Designing a minibinder against a nucleotidyltransferase

The target was a nucleotidyltransferase, or possibly one domain of it. The site was a helical face of aromatic, aliphatic and charged side chains, together with the strand beside it.

Target sequence: MDEIGKIVSGFDYVSAAYVFGSYVHNDDFNDIDAALVISKELNPYTSFKFEMVVARELERRIKPRFEFDVKILNHSPIEFQYEVLKDGEAVFLRDRDHLCKLSLC

Starting minibinder, 85 residues: MSLADRLFDRVIELAKKKGADKLAELIQEIRDNGPERVRIRRDGDNVFFGVFDKDGRYFAAWFDEDSDELLADAYDADDNLVAEA

This is the structural model for those sequences.
Amino acid sequence: MDEIGKIVSGFDYVSAAYVFGSYVHNDDFNDIDAALVISKELNPYTSFKFEMVVARELERRIKPRFEFDVKILNHSPIEFQYEVLKDGEAVFLRDRDHLCKLSLC
Amino acid sequence: MSLADRLFDRVIELAKKKGADKLAELIQEIRDNGPERVRIRRDGDNVFFGVFDKDGRYFAAWFDEDSDELLADAYDADDNLVAEA
């Protein structure tokens, strides 16, 4: 958990990061879901590029190796934002204003 | 043929159709060097395809299944943009 936050903090426009998800039947131990709140507007293509670069950095630096599924939270469906904020764990908070970038704010 | 192999074929074809021969060459080099991490995402008719090779070179691509439209960028291991379409 602390290592995830440390790594993500190196990306200047990440305002917050959460880990979340459910482990149904204890399968998928190798997959970690992460949600990022960002301070910059990205289109769908640049969002995909950022998500893959962050996931790669997490996978490269964290031992033991986990696969990371990274999603930008800012314009995700409101039900998803609520689920992440309700049930997820914040692993990095750059500032408290990150919630104002979400639909729930 | 795997889904990744089909998407490599498609993106290389589209890059060549756009005259982006340097991009097509670099994508082929990433494919041949050994993909380490492949990411595929579908959103309706949109396909996003991203690949890191074992040396840290990478590309990302977007294309629409219904057209010959392509956006793609390829990077060296130091995150320098090398080719695009």

All the structures and outcomes here were computed, and none was measured in the lab.

The binder met the target with four strands. On its first, Arg37 paired with target Glu59, Arg39 lay against target Phe48 and Met52, and Arg41 paired with target Glu51. Binder Phe48, Ala60, Trp62 and Leu71 gathered around target Tyr45, while binder Asp73 and Tyr75 engaged target Lys49. Each variant was built on the best design so far, the incumbent, and its edits were carried forward only if it ranked higher.

With R39D/R41P, predicted binding came out far weaker than for the incumbent. Both arginines had rested on target Phe48, and the edits also removed the partner of target Glu51. The variant could not be placed reliably, so its contacts were unknown. Aspartate offers little hydrophobic surface and proline tends to disrupt a strand, so either edit could have been responsible.

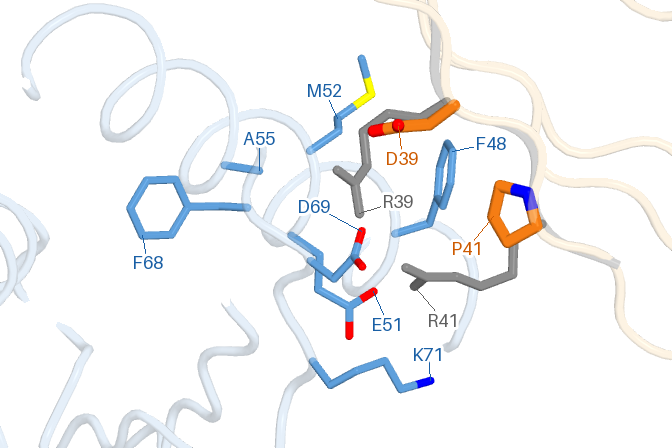
R39D/R41P laid onto the earlier pose near target Phe48, Glu51 and Met52, with old side chains gray, new ones orange and target residues blue. Each close-up shows one of several predicted models, with close polar atoms joined by dashes; the text follows the consensus of the predictions, so the two can differ.

When D53N was made, binding was expected to be comparable. This second-strand position had no consistent contact with the target as either aspartate or asparagine, which probably explained why removing the charge mattered so little.

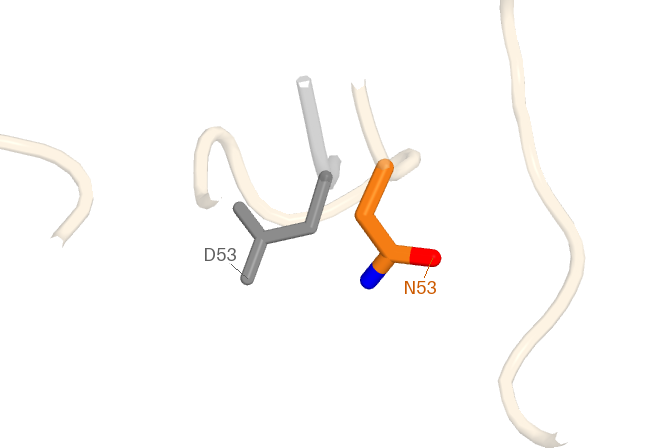
D53N, with no target residue near enough to be drawn.

What G50L/Y75D produced was much weaker predicted binding. On the second strand, Gly50 had only grazed target Phe48 and Met52, whereas leucine pressed against both and against target Lys49. On the fourth, Asp75 lost the hydrogen bond that tyrosine had made to that lysine and scarcely reached it. Binder Arg37 gained contact with target Met52, and binder Arg39 a salt bridge to target Asp69, so added contacts were no guarantee of improvement. Crowding by leucine and loss of the tyrosine were both plausible causes, but neither edit was tried alone.

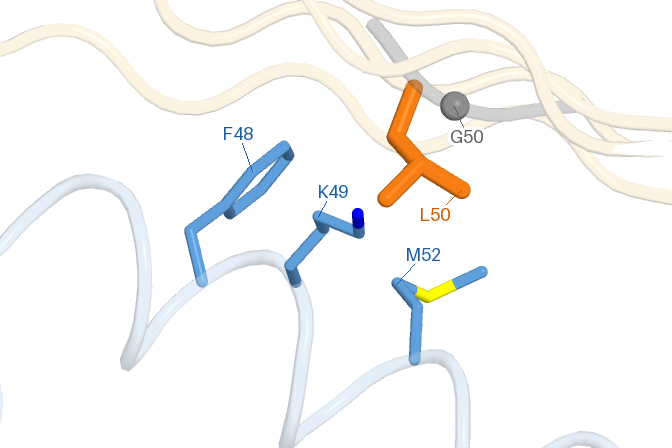
G50L beside target Phe48, Lys49 and Met52.

Modelling placed F48M level with the incumbent. On the second strand, binder Phe48 had touched target Pro44, Tyr45 and Phe48. Methionine gave up the proline but kept both aromatic partners, suggesting that a long, flexible hydrophobic side chain could stand in for the ring.

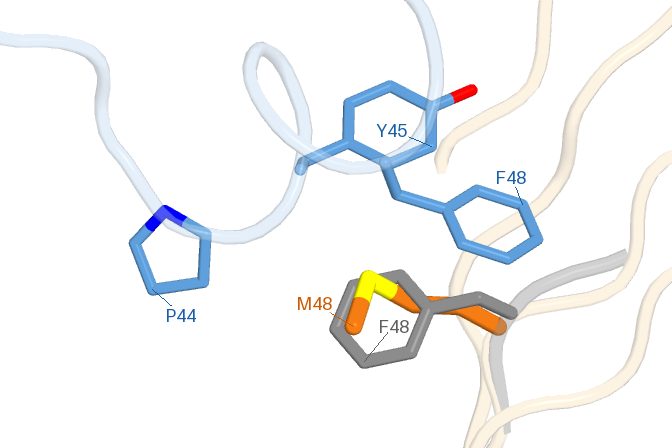
F48M beside target Pro44, Tyr45 and Phe48.

For L71Y, predicted affinity was flat. Leucine on the fourth strand had sat against target Tyr45, and the new tyrosine only brushed it. The larger ring brought no closer packing, and loosening this contact apparently cost little.

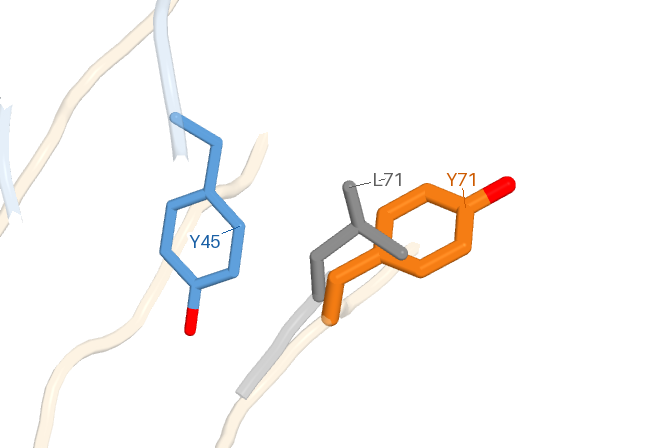
L71Y beside target Tyr45.

On assessment, N46D/Y58R was predicted to perform like the incumbent. Binder position 46, on the second strand, had no lasting target contact before or after. On the third, Tyr58 had leaned on target Val53, while arginine merely skimmed Val53 and Met52. Binder Asp73 also lost a hydrogen bond to target Tyr45. The contacts did not explain why these losses were tolerated.

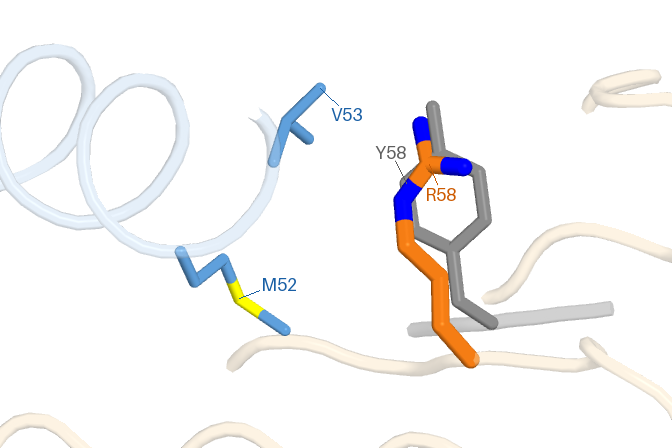
Y58R beside target Met52 and Val53.

With R41N/L71E, computed binding came out about equal to the incumbent's. Asn41 stayed against target Phe48 but lost the salt bridge to target Glu51, and Glu71 still lay on target Tyr45, presumably through its methylene groups. Unless the edits offset each other, neither that salt bridge nor a fully hydrophobic residue at 71 was essential.

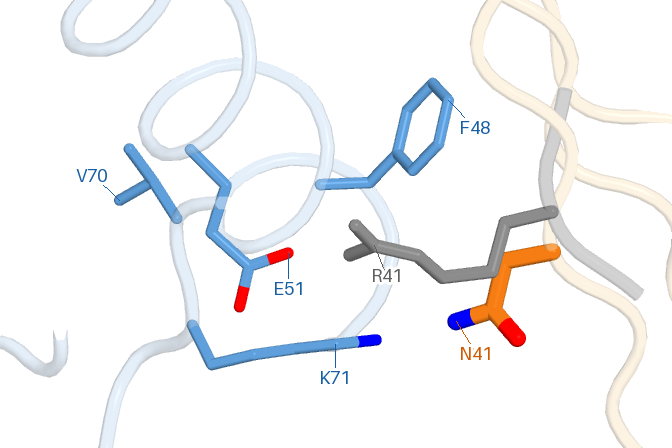
R41N beside target Phe48, Glu51, Val70 and Lys71.

When R41Y was made, binding was again expected to be comparable. Like asparagine, tyrosine kept the contact with target Phe48 and gave up the pairing with target Glu51. Elsewhere, binder Asp79 came near the similarly charged target Glu57. Offering the target's ring an aromatic partner here brought no net benefit.

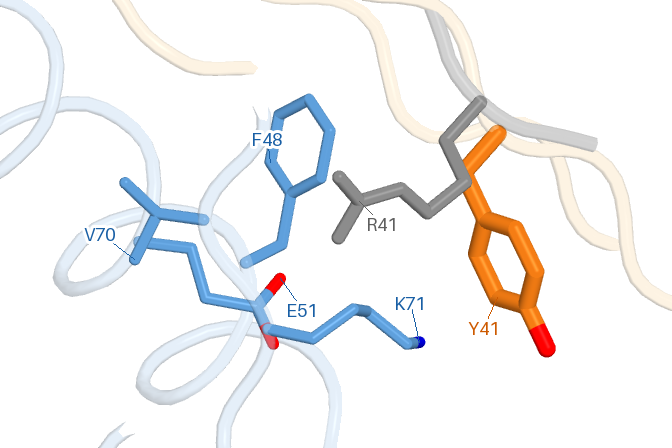
R41Y beside target Phe48, Glu51, Val70 and Lys71.

What R37P/L71V produced was essentially unaltered binding in the model. Arg37 had lain along target Glu59, formed a salt bridge with it and hydrogen-bonded to the backbone of target Phe68. Proline made only glancing contact with target Arg56 and Glu59, while Val71 preserved the contact with target Tyr45. The arginine had also been close to target Arg65, so relief of that repulsion may have balanced the lost attractions.

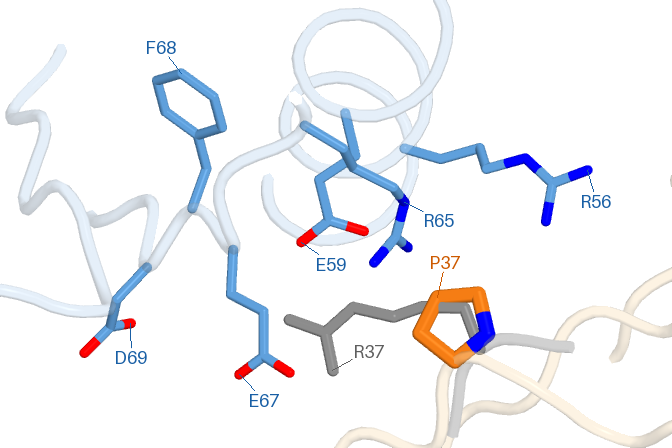
R37P near target Arg56, Glu59, Arg65 and Phe68.

The calculation also put R37A level with the incumbent. Alanine, like proline, hardly reached target Arg56 and Glu59 and made none of arginine's polar bonds. This single edit supported the idea that Arg37 contributed little on balance in the starting design, which was still the incumbent.

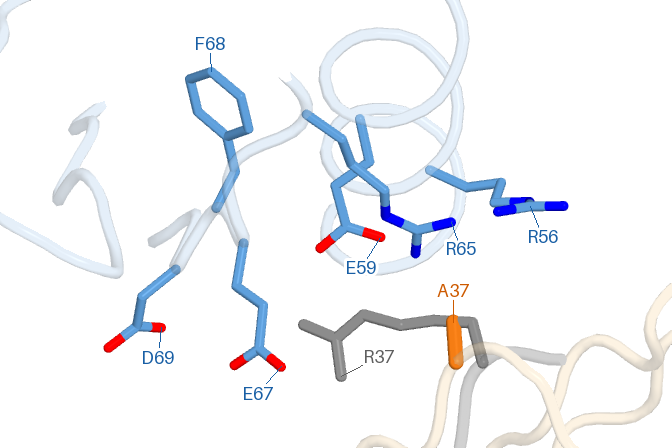
R37A near target Arg56, Glu59, Arg65 and Phe68.

For R41E/D64N, predicted affinity went up, and this variant became the incumbent. Glu41 still rested on target Phe48, but the charge reversal exchanged a salt bridge with target Glu51 for one with target Lys71. The gain came even though Glu41 sat near the acidic Glu51 and binder Arg39 was now near the basic Lys71. Binder position 64, on the third strand, had no regular target contact in either form. The new salt bridge was the likelier explanation, since asparagine and tyrosine at 41 had neither made it nor helped, but this pair of edits could not settle the credit.

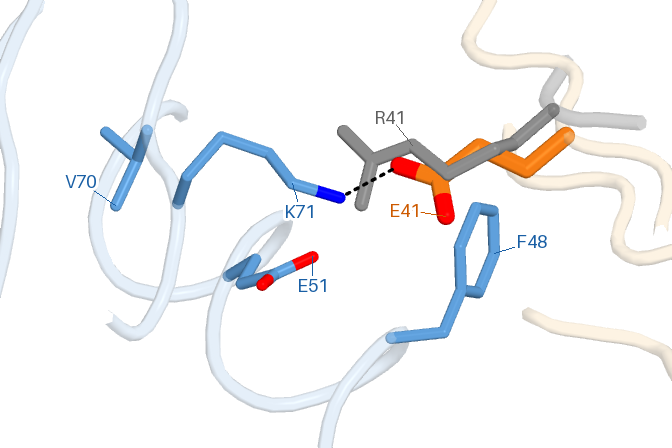
R41E beside target Phe48, Glu51, Val70 and Lys71.

Assessed on that background, F52Y was predicted to outperform the incumbent, and it was kept. On the second strand, Phe52 had by then been lying against target Arg56 and Glu59. Tyrosine retained those contacts, reached target Arg60, and hydrogen-bonded to target Glu59 and Arg65. A hydroxyl can both donate and accept hydrogen bonds, which likely suited this patch of mixed charges while the ring went on covering the side-chain stems.

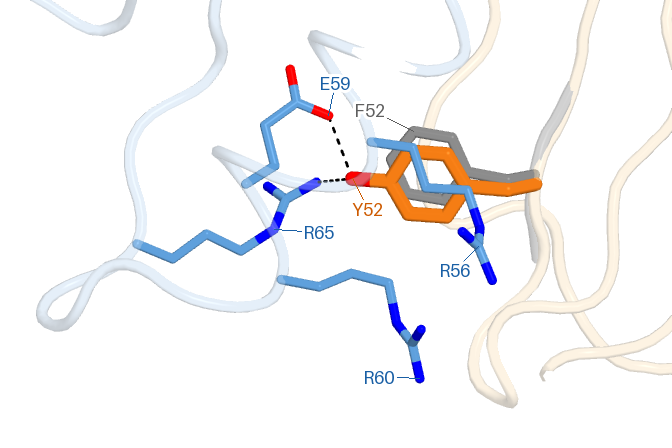
F52Y among target Arg56, Glu59, Arg60 and Arg65.

With R37G, predicted binding came out weaker than for the new incumbent. In that design Arg37 formed salt bridges with target Glu59, Glu67 and Asp69, as well as its bond to the backbone of target Phe68. Glycine kept none of this. Binder Glu36 gained a backbone hydrogen bond to target Arg65, and binder Asp73 traded its backbone bond to target Tyr45 for packing. Arginine had perhaps become more valuable since proline and alanine were tolerated, given its richer set of partners. Alternatively, glycine's flexibility may have loosened the strand.

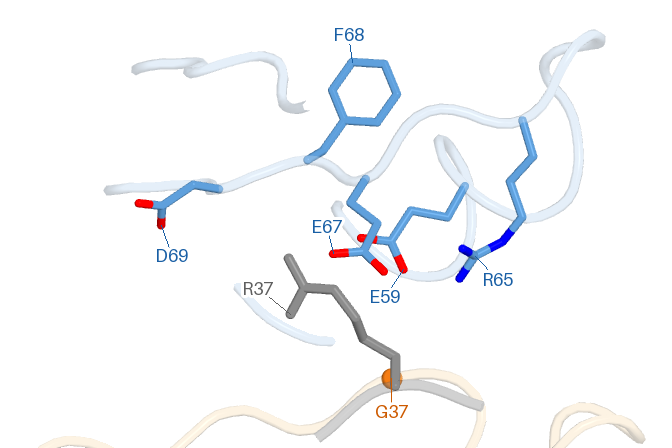
R37G near target Glu59, Arg65, Glu67, Phe68 and Asp69.

When F48V was made, binding was expected to be poorer. Valine touched target Phe48 but no longer reached target Pro44 or Tyr45. Backbone-mediated hydrogen bonds also vanished across the interface, from binder Arg39, Asp73 and Ala77 to target Val70, Tyr45 and Arg56 respectively. Since methionine had reached Tyr45 and been tolerated in the earlier design, this position seemed to need length as well as hydrophobicity.

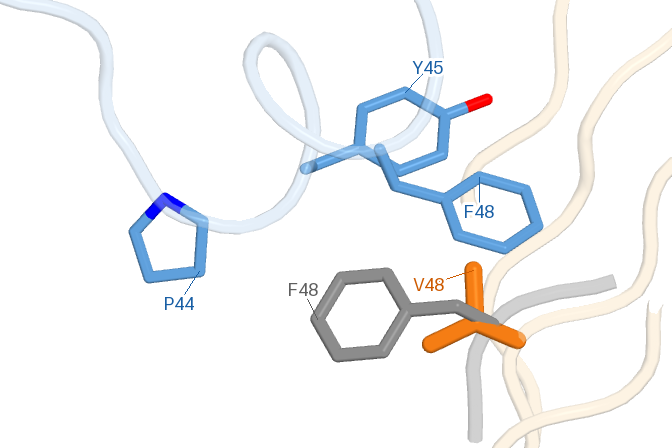
F48V beside target Pro44, Tyr45 and Phe48.

What E36P/A61M produced was weaker computed binding. On the first strand, Glu36 had lain against target Arg65 in a salt bridge. Proline lost that contact, and binder Tyr52 lost its hydrogen bond to the same arginine. On the third strand, Ala61 had grazed target Tyr45 and Phe48, and methionine grazed only Tyr45. Releasing Arg65 was a plausible cause, although backbone strain from proline or the bulk of methionine could not be excluded.

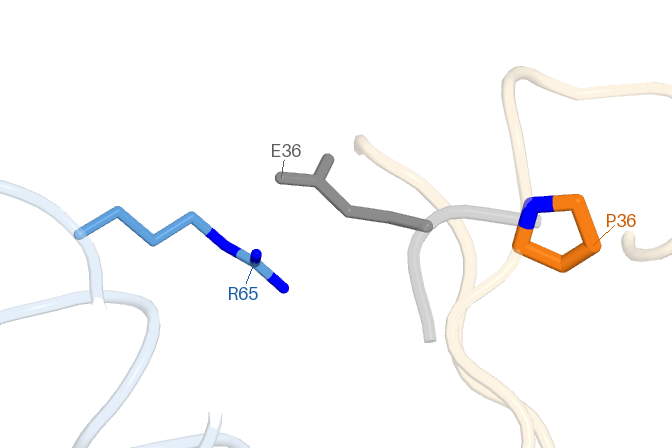
E36P beside target Arg65.

Modelling ranked F63Y alongside the incumbent. Neither ring at this third-strand position made sustained contact with the target. It was the same chemical change that had helped at binder position 52, but here the hydroxyl found no target partner.

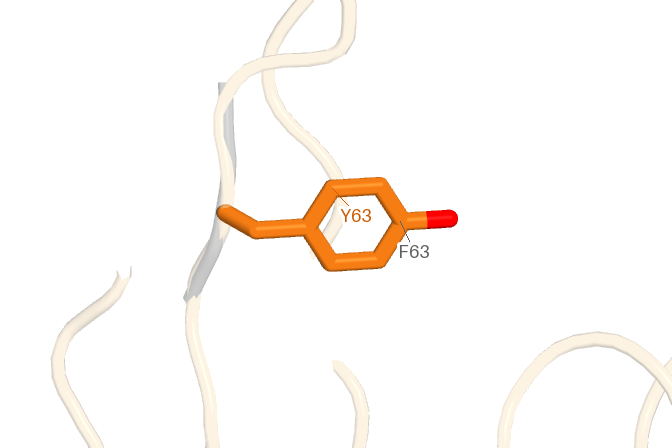
F63Y, with no target residue near enough to be drawn.

For L71E alone, predicted affinity stayed about where it was. Glutamate lay against target Tyr45 as leucine had, although binder Ala60 lost its contact with target Phe48. This agreed with the earlier variants, in which position 71 had accepted quite different side chains.

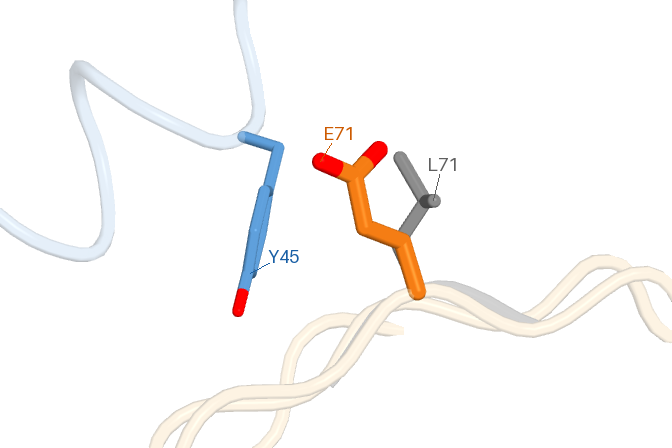
L71E beside target Tyr45.

On assessment, E41N was predicted to perform like the incumbent. Asparagine stayed on target Phe48 and lost the salt bridge to target Lys71, but the like-charge encounters of binder Glu41 with target Glu51 and binder Arg39 with Lys71 disappeared too. These effects may have cancelled. The result cautioned against crediting the earlier R41E/D64N gain to that salt bridge alone.

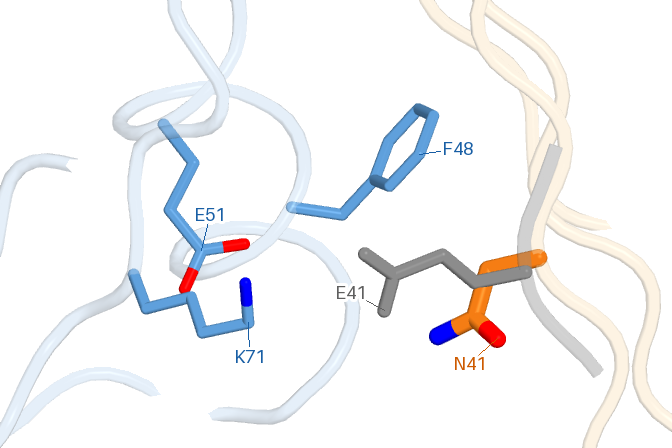
E41N beside target Phe48, Glu51 and Lys71.

The best design overall carried R41E/F52Y/D64N. It was predicted to bind far better than the starting design, and its interface was modelled with confidence.

Final sequence: MSLADRLFDRVIELAKKKGADKLAELIQEIRDNGPERVRIERDGDNVFFGVYDKDGRYFAAWFNEDSDELLADAYDADDNLVAEA

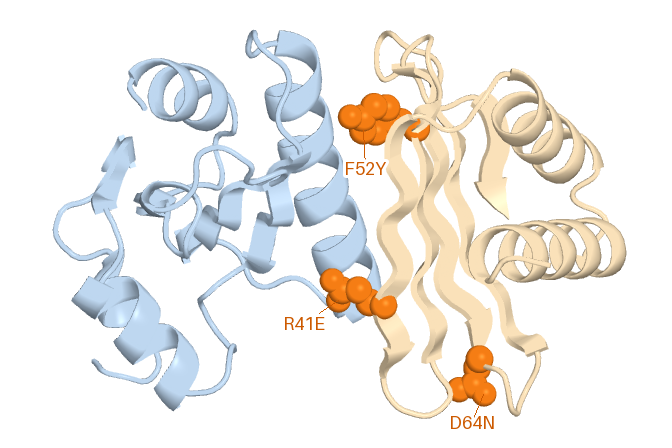
The final complex, with the target pale blue, the binder pale orange and the side chains of R41E/F52Y/D64N as orange spheres.

Taken together, the predictions favored a binder that covered target Tyr45 and Phe48 closely. That meant a large hydrophobic residue at binder position 48, phenylalanine or methionine, with binder Ala60 and Trp62 also against Tyr45 and binder Asp73 and Tyr75 holding target Lys49. Of these supporting residues only Tyr75 was edited, and only together with Gly50, so keeping both was the cautious choice.

At the charged end of the site, the clearest preference was for tyrosine at binder position 52, bonding to target Glu59 and Arg65. The predictions also favored keeping binder Glu36 opposite that arginine and binder Arg37 among the target's acidic residues. Binder position 41 stayed on target Phe48 with every side chain that could be placed, with glutamate and asparagine about equivalent in the final background, and position 71 was similarly permissive. The edits to avoid, according to the models, were a short branched residue at 48, glycine at 37, and the combinations R39D/R41P, G50L/Y75D and E36P/A61M.